Q: The target is a bacterial hemerythrin-like domain-containing protein: MGKIIWSSAYSVQSAFIDHQHQILVGIVNDFNQAIARGEGMKTAYSILNRLIQYAEQHFRDEEKLMEIARYPAEQLQAHIREHEKLTEDIFRHGENWHSYGKEALPEIGRFLKEWLLDHILTSDMKYSKYVANVDDAFLSVR

The starting nanobody, numbered sequentially along its chain like the target, is: QVQLQESGGGLVQAGGSLRLSCAASGNTSSIYIMGWYRQAPGKEREFVAAIFSSGLTIYADSVKGRFTISRDNAKNTVYLQMNSLKPEDTAVYYCASGFGSYWGQGTQVTVSS

Structure prediction before any mutation:
């Protein structure tokens, strides 16, 4: 499973969100590298917990930025539903390996890579024109 | 360090209802997922329901429509309302945080036919 290399093609025209996307890419790469090194289930669990925790925060920040940028309400709701589905899919893949053991890890690694890139390159790109004019300093960041 | 304490288990007749509670304490500001799992004698633990800090809920197919998970953020407490209980719901129910980072001690639910 190849490492995701960040590219300007992934930019959604928000330095704040692009930074968060780079962090998500790093976590997905950590998961796939752990699998490639033959690391055990405890390490994989730890990385999935980091991913879910960070993704939850990222989705809330992204949704808030889109609302501030006046992304159309109906399309914003569809994007929120996609975030919910992506979150559910990550959780269910993590629960499947509880049942099937470490042999499910490569499948989960492929899913995480496809999930992240597809979401950025398709759904997130739709809001780029809206957020390009929003000053990221107005977003609450901790 | 997060501590989880379940309560509300017991004996109930088929078709009845129970409400389980899970109180979280300690460093709870980093908890984004809480959920319920169950383990029947001689079987592997299985997922029941989860709730995210956003309010998103996820259910196992076997309990969908009968069980409802909810949370009270002010009390750091998660609830599992179990309706239309069946004998196959008999198990020890465990509260958990994240992907098994923290576990409670479990509460017995027994559904008699």
């Amino acid at each position: 499973m190849g490492k995701i290399i960040w590219s300007s093609a992934y930019s959604v025209q928000s330095a704040f969100i692009d930074h968060q996307h780079q962090i998500l890419v790093g976590i997905v790469n950590d998961f796939n590298q752990a699998i490639a090194r033959g690391e055990g289930m405890k390490t994989a669990y730890s990385i999935l917990n980091r991913l879910i925790q960070y993704a939850e925060q990222h989705f809330r920040d992204e949704e808030k930025l889109m609302e501030i940028a006046r992304y159309p309400a109906e399309q914003l709701q569809a994007h929120i539903r996609e975030h919910e589905k992506l979150t559910e899919d990550i959780f269910r893949h993590g629960e499947n390996w509880h049942s099937y053991g470490k042999e499910a890890l490569p499948e989960i690694g492929r899913f995480l890579k496809e999930w992240l890139l597809d979401h950025i390159l398709t759904s997130d790109m739709k809001y780029s024109k809206y957020v390009a004019n929003v000053d990221d300093a107005f977003l609450s960041v901790r | 360090q997060v501590q989880l304490q379940e309560s509300g288990g017991g004996l109930v007749q088929a078709g009845g209802s129970l409400r389980l509670s899970c109180a979280a304490s300690g460093n709870t500001s980093s908890i984004y997922i809480m959920g319920w799992y169950r383990q029947a004698p001689g079987k592997e633990r299985e997922f029941v329901a989860a709730i995210f800090s956003s309010g998103l809920t996820i259910y196992a197919d076997s309990v969908k429509g009968r069980f409802t998970i909810s949370r009270d953020n002010a009390k750091n407490t998660v609830y599992l309302q179990m309706n239309s209980l069946k004998p196959e719901d008999t198990a020890v129910y465990y509260c958990a945080s994240g992907f098994g980072s923290y576990w409670g001690q479990g509460t017995q639910v027994t559904v008699s036919s």

A: All structures and mutation effects here are computed predictions rather than measurements.

Q: True or false: with Phe52→Leu and Phe99→Leu, the nanobody binds less well than the starting design.

A: True, as predicted. In CDR2, Phe52 rests against the target's Ile52, Thr87 and Phe91, whereas leucine reaches only Glu56. In CDR3, Leu99 keeps most of phenylalanine's contacts. Lost packing at 52 is the likelier cause, though neither mutation is isolated.

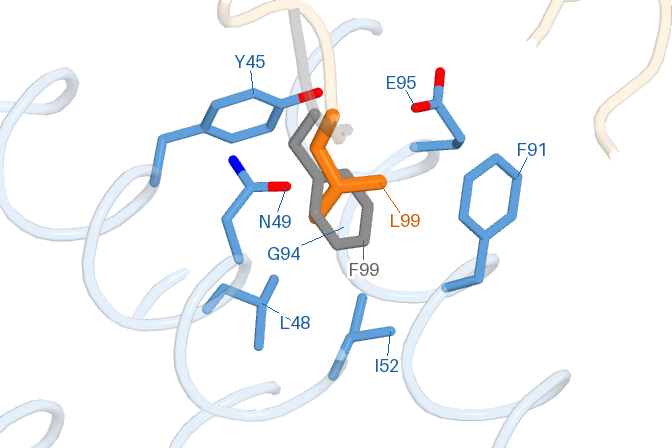
Phe99→Leu near target Tyr45, Leu48, Ile52 and Phe91, with the old side chain gray, the new one orange and target residues blue. In every panel, a dashed line is a polar contact in that particular model; the text follows the consensus of the predictions, so the two can differ.

Q: Is Leu56→His bad news for binding?

A: Yes, binding is predicted to weaken. This CDR2 leucine lies against the target's Glu84 and Thr87. The histidine design has no reliable pose, so its contacts cannot explain the drop.

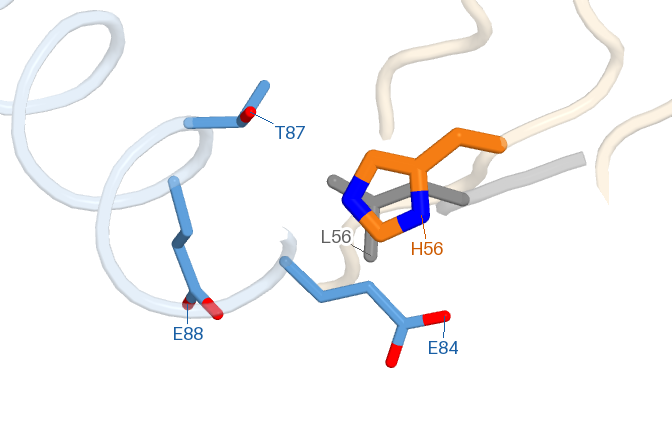
Leu56→His near target Glu84, Thr87 and Glu88.

Q: How does Leu56→Ala change affinity?

A: It is expected to lower it greatly. Alanine may be too short to cover target Glu84 and Thr87, but this pose is also uncertain. The starting design remains the parent.

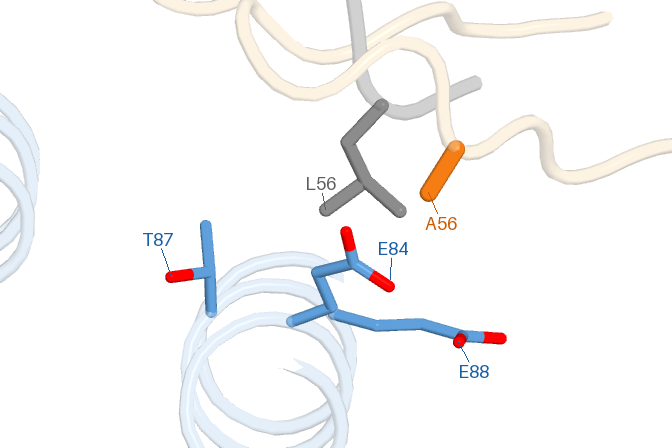
Leu56→Ala beside target Glu84, Thr87 and Glu88.

Q: True or false: Ser101→Leu weakens binding relative to the parent.

A: False; predicted binding improves. This CDR3 position trades a hydrogen bond to target Asn49 for packing against Lys42 and Tyr45, whose carbon chain and ring plausibly suit leucine. The backbone of nanobody Gly98 now bonds to Asn49, although CDR2 loses contacts with target Glu84 and Arg92. This becomes the parent.

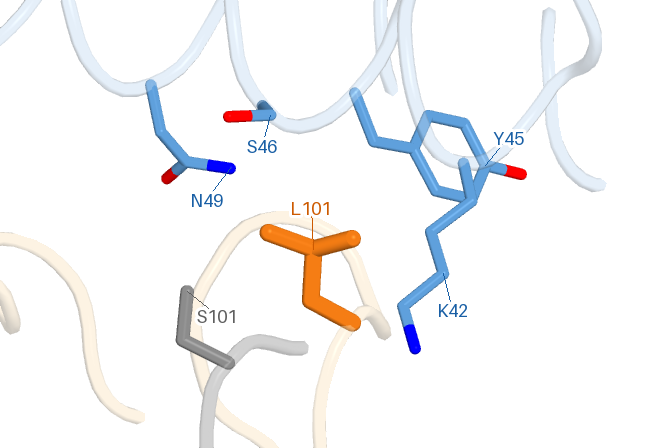
Ser101→Leu with target Lys42, Tyr45 and Asn49.

Q: Are Ile33→Pro, Leu56→Tyr and Ile58→Phe together bad news?

A: Yes, very bad in the prediction. Pro33 in CDR1 keeps target Phe91 but loses Ile52. Tyr56 leaves target Thr87, touches Glu84 and hydrogen-bonds to Glu88, while Phe58 in CDR2 retains isoleucine's partners, Glu88 and Phe91. These contacts do not explain so large a drop.

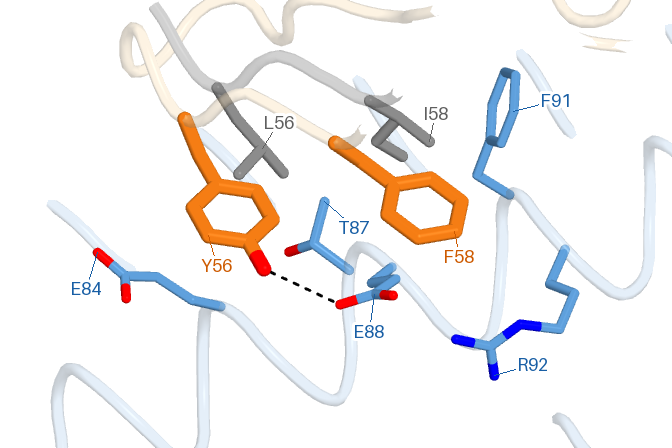
Ile58→Phe and Leu56→Tyr near target Glu84, Glu88 and Phe91.

Q: How do Ile31→Thr and Ile33→Pro change affinity?

A: They are predicted to raise it. Ile31 has no steady partner, whereas threonine touches target Gln53 and hydrogen-bonds to it, as its hydroxyl allows. Pro33 keeps target Ile52 but loses Phe91, and nanobody Tyr32 gains contact with Asn49. The new bond may help, but the credit cannot be divided. Both mutations join the parent.

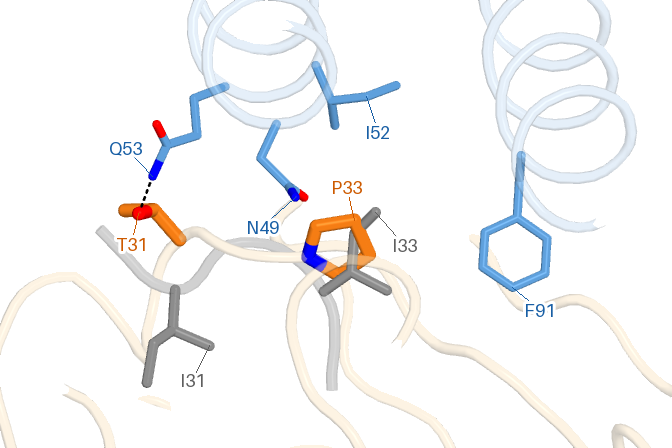
Ile33→Pro and Ile31→Thr with target Ile52, Gln53 and Phe91.

Q: True or false: with Ile58→Phe and Phe99→Leu, binding falls below the parent's.

A: True, far below in the prediction. Position 58 exchanges target Glu88 and Phe91 for Thr87. Leu99 keeps target Leu48, Ile52 and Phe91 but loses Tyr45, Asn49, Gly94 and a backbone bond to Trp97. Hydrogen bonds to target Glu95 and Glu56 also disappear. Either mutation could be responsible.

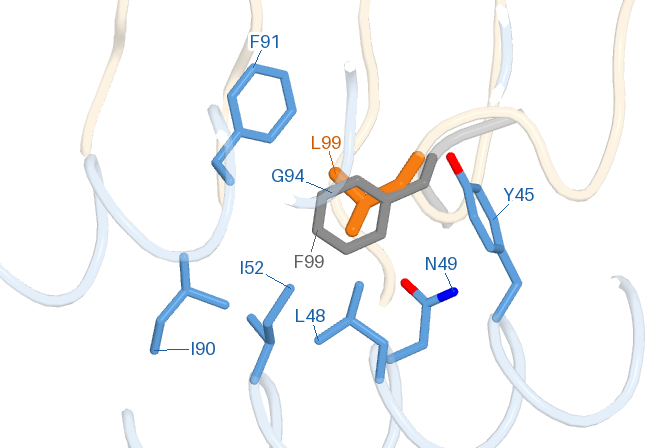
Phe99→Leu among target Tyr45, Leu48, Ile52 and Phe91.

Q: Is Ile58→Phe alone bad news?

A: Yes, predicted binding drops sharply. The ring touches target Thr87 and Glu88 but gives up Phe91, suggesting that it fits this space less well than branched isoleucine. That could account for much of the previous design's loss.

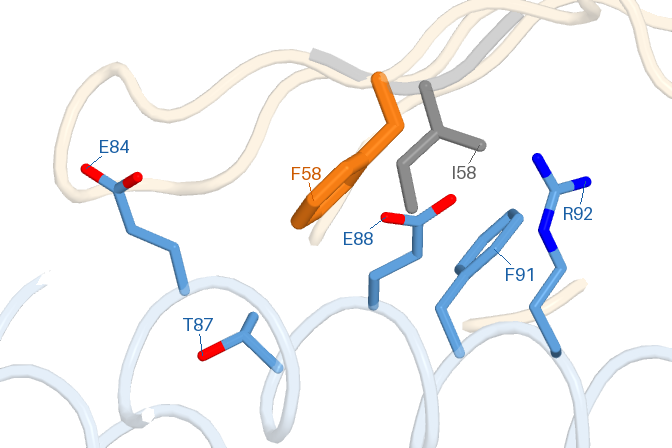
Ile58→Phe beside target Thr87, Glu88 and Phe91.

Q: How does Ser29→Asp change affinity?

A: It is expected to leave it about the same. This CDR1 serine has no steady contact, and aspartate only grazes target Gln53, so the charge probably has little to act on. The parent keeps serine.

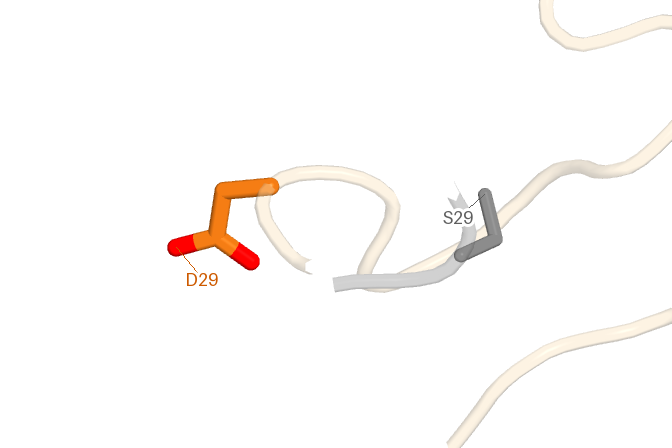
Ser29→Asp, with the old nanobody overlaid on the new pose and no target residue close enough to draw.

Q: True or false: Ser53→Leu, Phe99→Tyr and Leu101→Ile together weaken binding.

A: True, with a large predicted loss. Ser53 in CDR2 hydrogen-bonds to target Glu56, while leucine finds no steady partner. Tyr99 hydrogen-bonds to target Asn49 but leaves Leu48 and Ile52, perhaps because its hydroxyl suits that nonpolar patch poorly. Ile101 keeps target Tyr45 and swaps Lys42 for His98. The whole pose shifts, so no single mutation can be blamed.

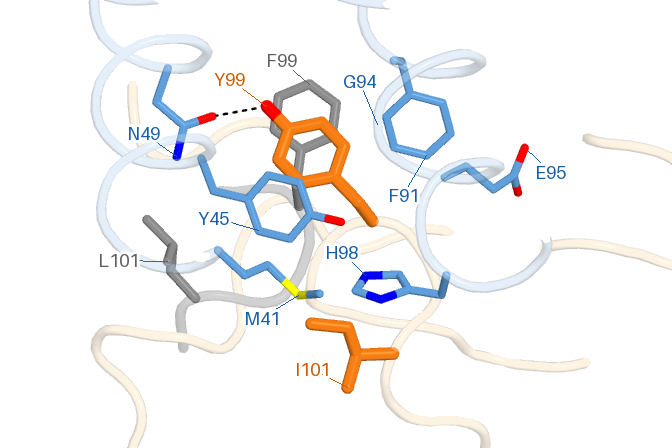
Phe99→Tyr and Leu101→Ile near target Tyr45, Asn49, Phe91 and His98.

Q: Is Leu56→Gly bad news?

A: Yes, predicted binding falls. Glycine loses leucine's contacts with target Glu84 and Thr87 and merely brushes Glu56. As with alanine, the position seems to need more side chain.

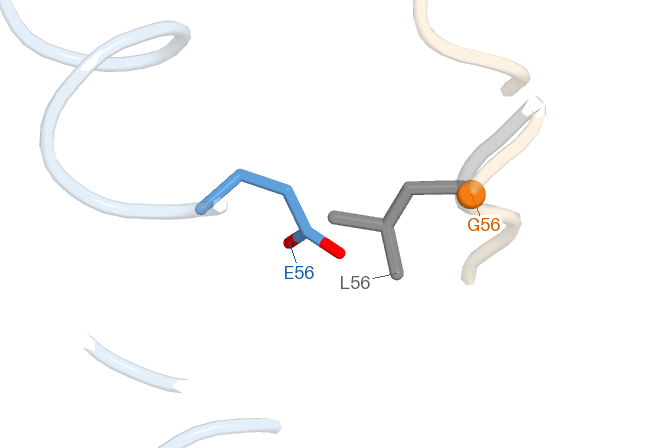
Leu56→Gly near target Glu56, with the old nanobody overlaid on the new pose.

Q: How do Thr28→Ile, Leu56→Tyr and Ile58→Phe change affinity?

A: They are predicted to lower it greatly. Position 28 in CDR1 has no steady contact either way. Position 56 moves from target Glu84 and Thr87 to Glu56 and Arg60. Phe58 touches target Glu84, Thr87 and Glu88 but again loses Phe91. Given its effect alone, Phe58 is the main suspect.

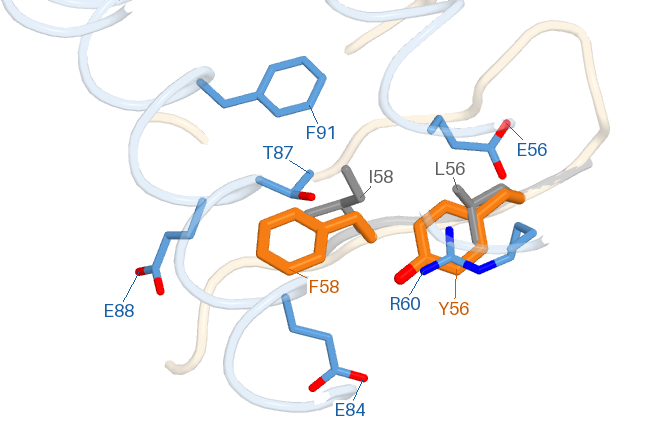
Ile58→Phe and Leu56→Tyr near target Glu56, Arg60, Glu88 and Phe91, with the old nanobody overlaid on the new pose.

Q: True or false: with Met34→Ser, Leu56→Tyr and Phe99→Leu, the nanobody binds less well than the parent.

A: False; it is predicted to bind better. Tyr56 lies against target Glu56 and Arg60, whose long side chains can support a ring. Leu99 gives up target Tyr45, Gly94 and the bond to Trp97, but keeps Leu48, Asn49, Ile52 and Phe91 and adds nonpolar Ile90. Position 34 in CDR1 has no steady contact before or after, so any effect is probably indirect.

Earlier designs with Tyr56 or Leu99 also alter Phe52 or Ile58, which may mask a benefit. No mutation is isolated here, and all three enter the parent.

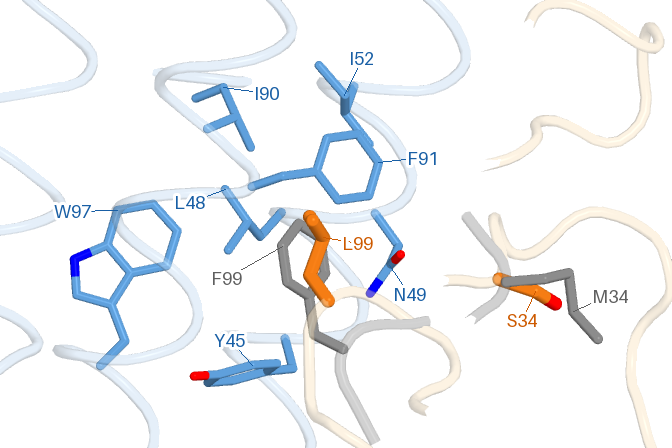
Phe99→Leu and Met34→Ser, with target Leu48, Ile52, Ile90 and Phe91.

Q: Are Thr31→Gly and Leu99→Asn bad news?

A: Yes, the predicted loss is large. Position 31 loses its backbone hydrogen bond to target Gln53 and hardly reaches it. Asn99 keeps only target Phe91, leaving Leu48, Asn49, Ile52 and Ile90. A polar amide probably suits this greasy patch poorly, though glycine may contribute.

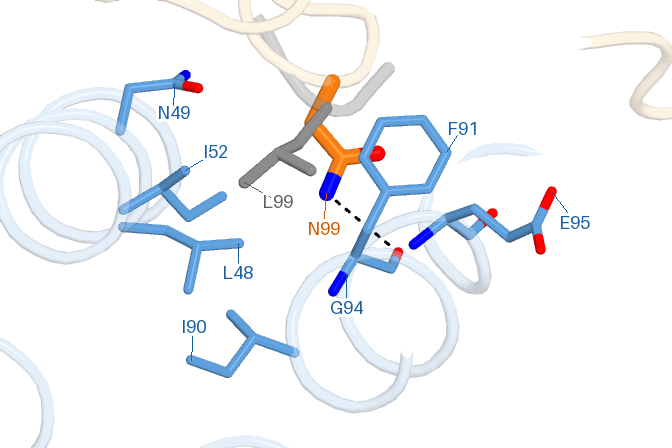
Leu99→Asn near target Leu48, Ile52, Ile90 and Phe91.

Q: How does Phe52→Asn change affinity?

A: It is expected to lower it sharply. Phenylalanine spans target Ile52, Glu56, Thr87 and Phe91, while asparagine holds only Phe91, and the pose shifts. Together with the earlier leucine design, this suggests that the large ring anchors CDR2.

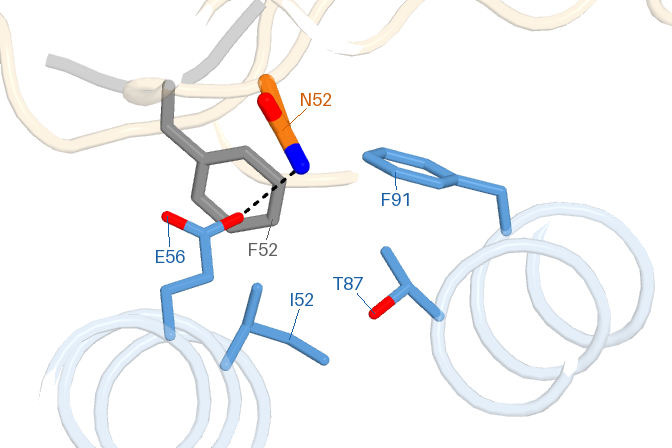
Phe52→Asn with target Ile52, Glu56, Thr87 and Phe91.

Q: True or false: Ile58→Phe weakens binding in the current parent.

A: True, predicted binding declines. The ring keeps target Glu84 and Glu88 and adds Thr87, but loses Phe91. The nanobody's framework Phe47 also loses target Glu88. Isoleucine again appears to fit better, and it stays.

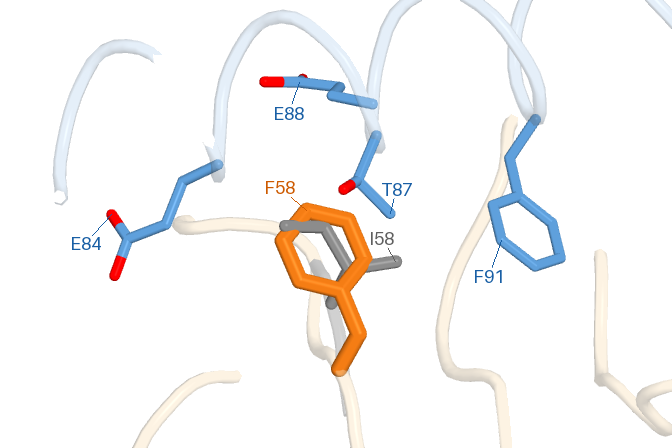
Ile58→Phe near target Glu84, Thr87, Glu88 and Phe91.

Q: Which design is best overall?

A: The one carrying Ile31→Thr, Ile33→Pro, Met34→Ser, Leu56→Tyr, Phe99→Leu and Ser101→Leu. It is predicted to bind far better than the start, with a confidently modelled interface.

Its sequence is: QVQLQESGGGLVQAGGSLRLSCAASGNTSSTYPSGWYRQAPGKEREFVAAIFSSGYTIYADSVKGRFTISRDNAKNTVYLQMNSLKPEDTAVYYCASGLGLYWGQGTQVTVSS

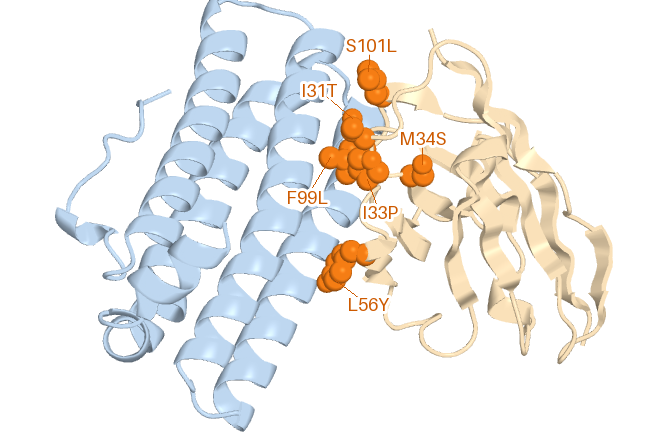
The final complex, with the target pale blue, the nanobody pale orange and side chains that differ from the start as orange spheres.

Q: What does this target want from a binder?

A: The predictions favor nonpolar cover over a helical surface centered on target Phe91, which nanobody Pro33, Phe47, Ala50, Phe52, Ile58 and Leu99 all touch. They favor a large ring at 52, isoleucine at 58, and leucine or phenylalanine at 99, facing target Leu48 and Ile52. Leucine at 101 suits target Tyr45, and position 56 does best with a substantial side chain, leucine or, in the best combination, tyrosine.

Hydrogen bonds surround this core, from nanobody Ser54 to target Glu56, and from the backbones of nanobody Thr31 and Gly98 to target Gln53 and Asn49. The predictions argue against phenylalanine at 58, asparagine at 52, and glycine, alanine or histidine at 56. They also disfavor polar groups at 99, though those appear only alongside other mutations.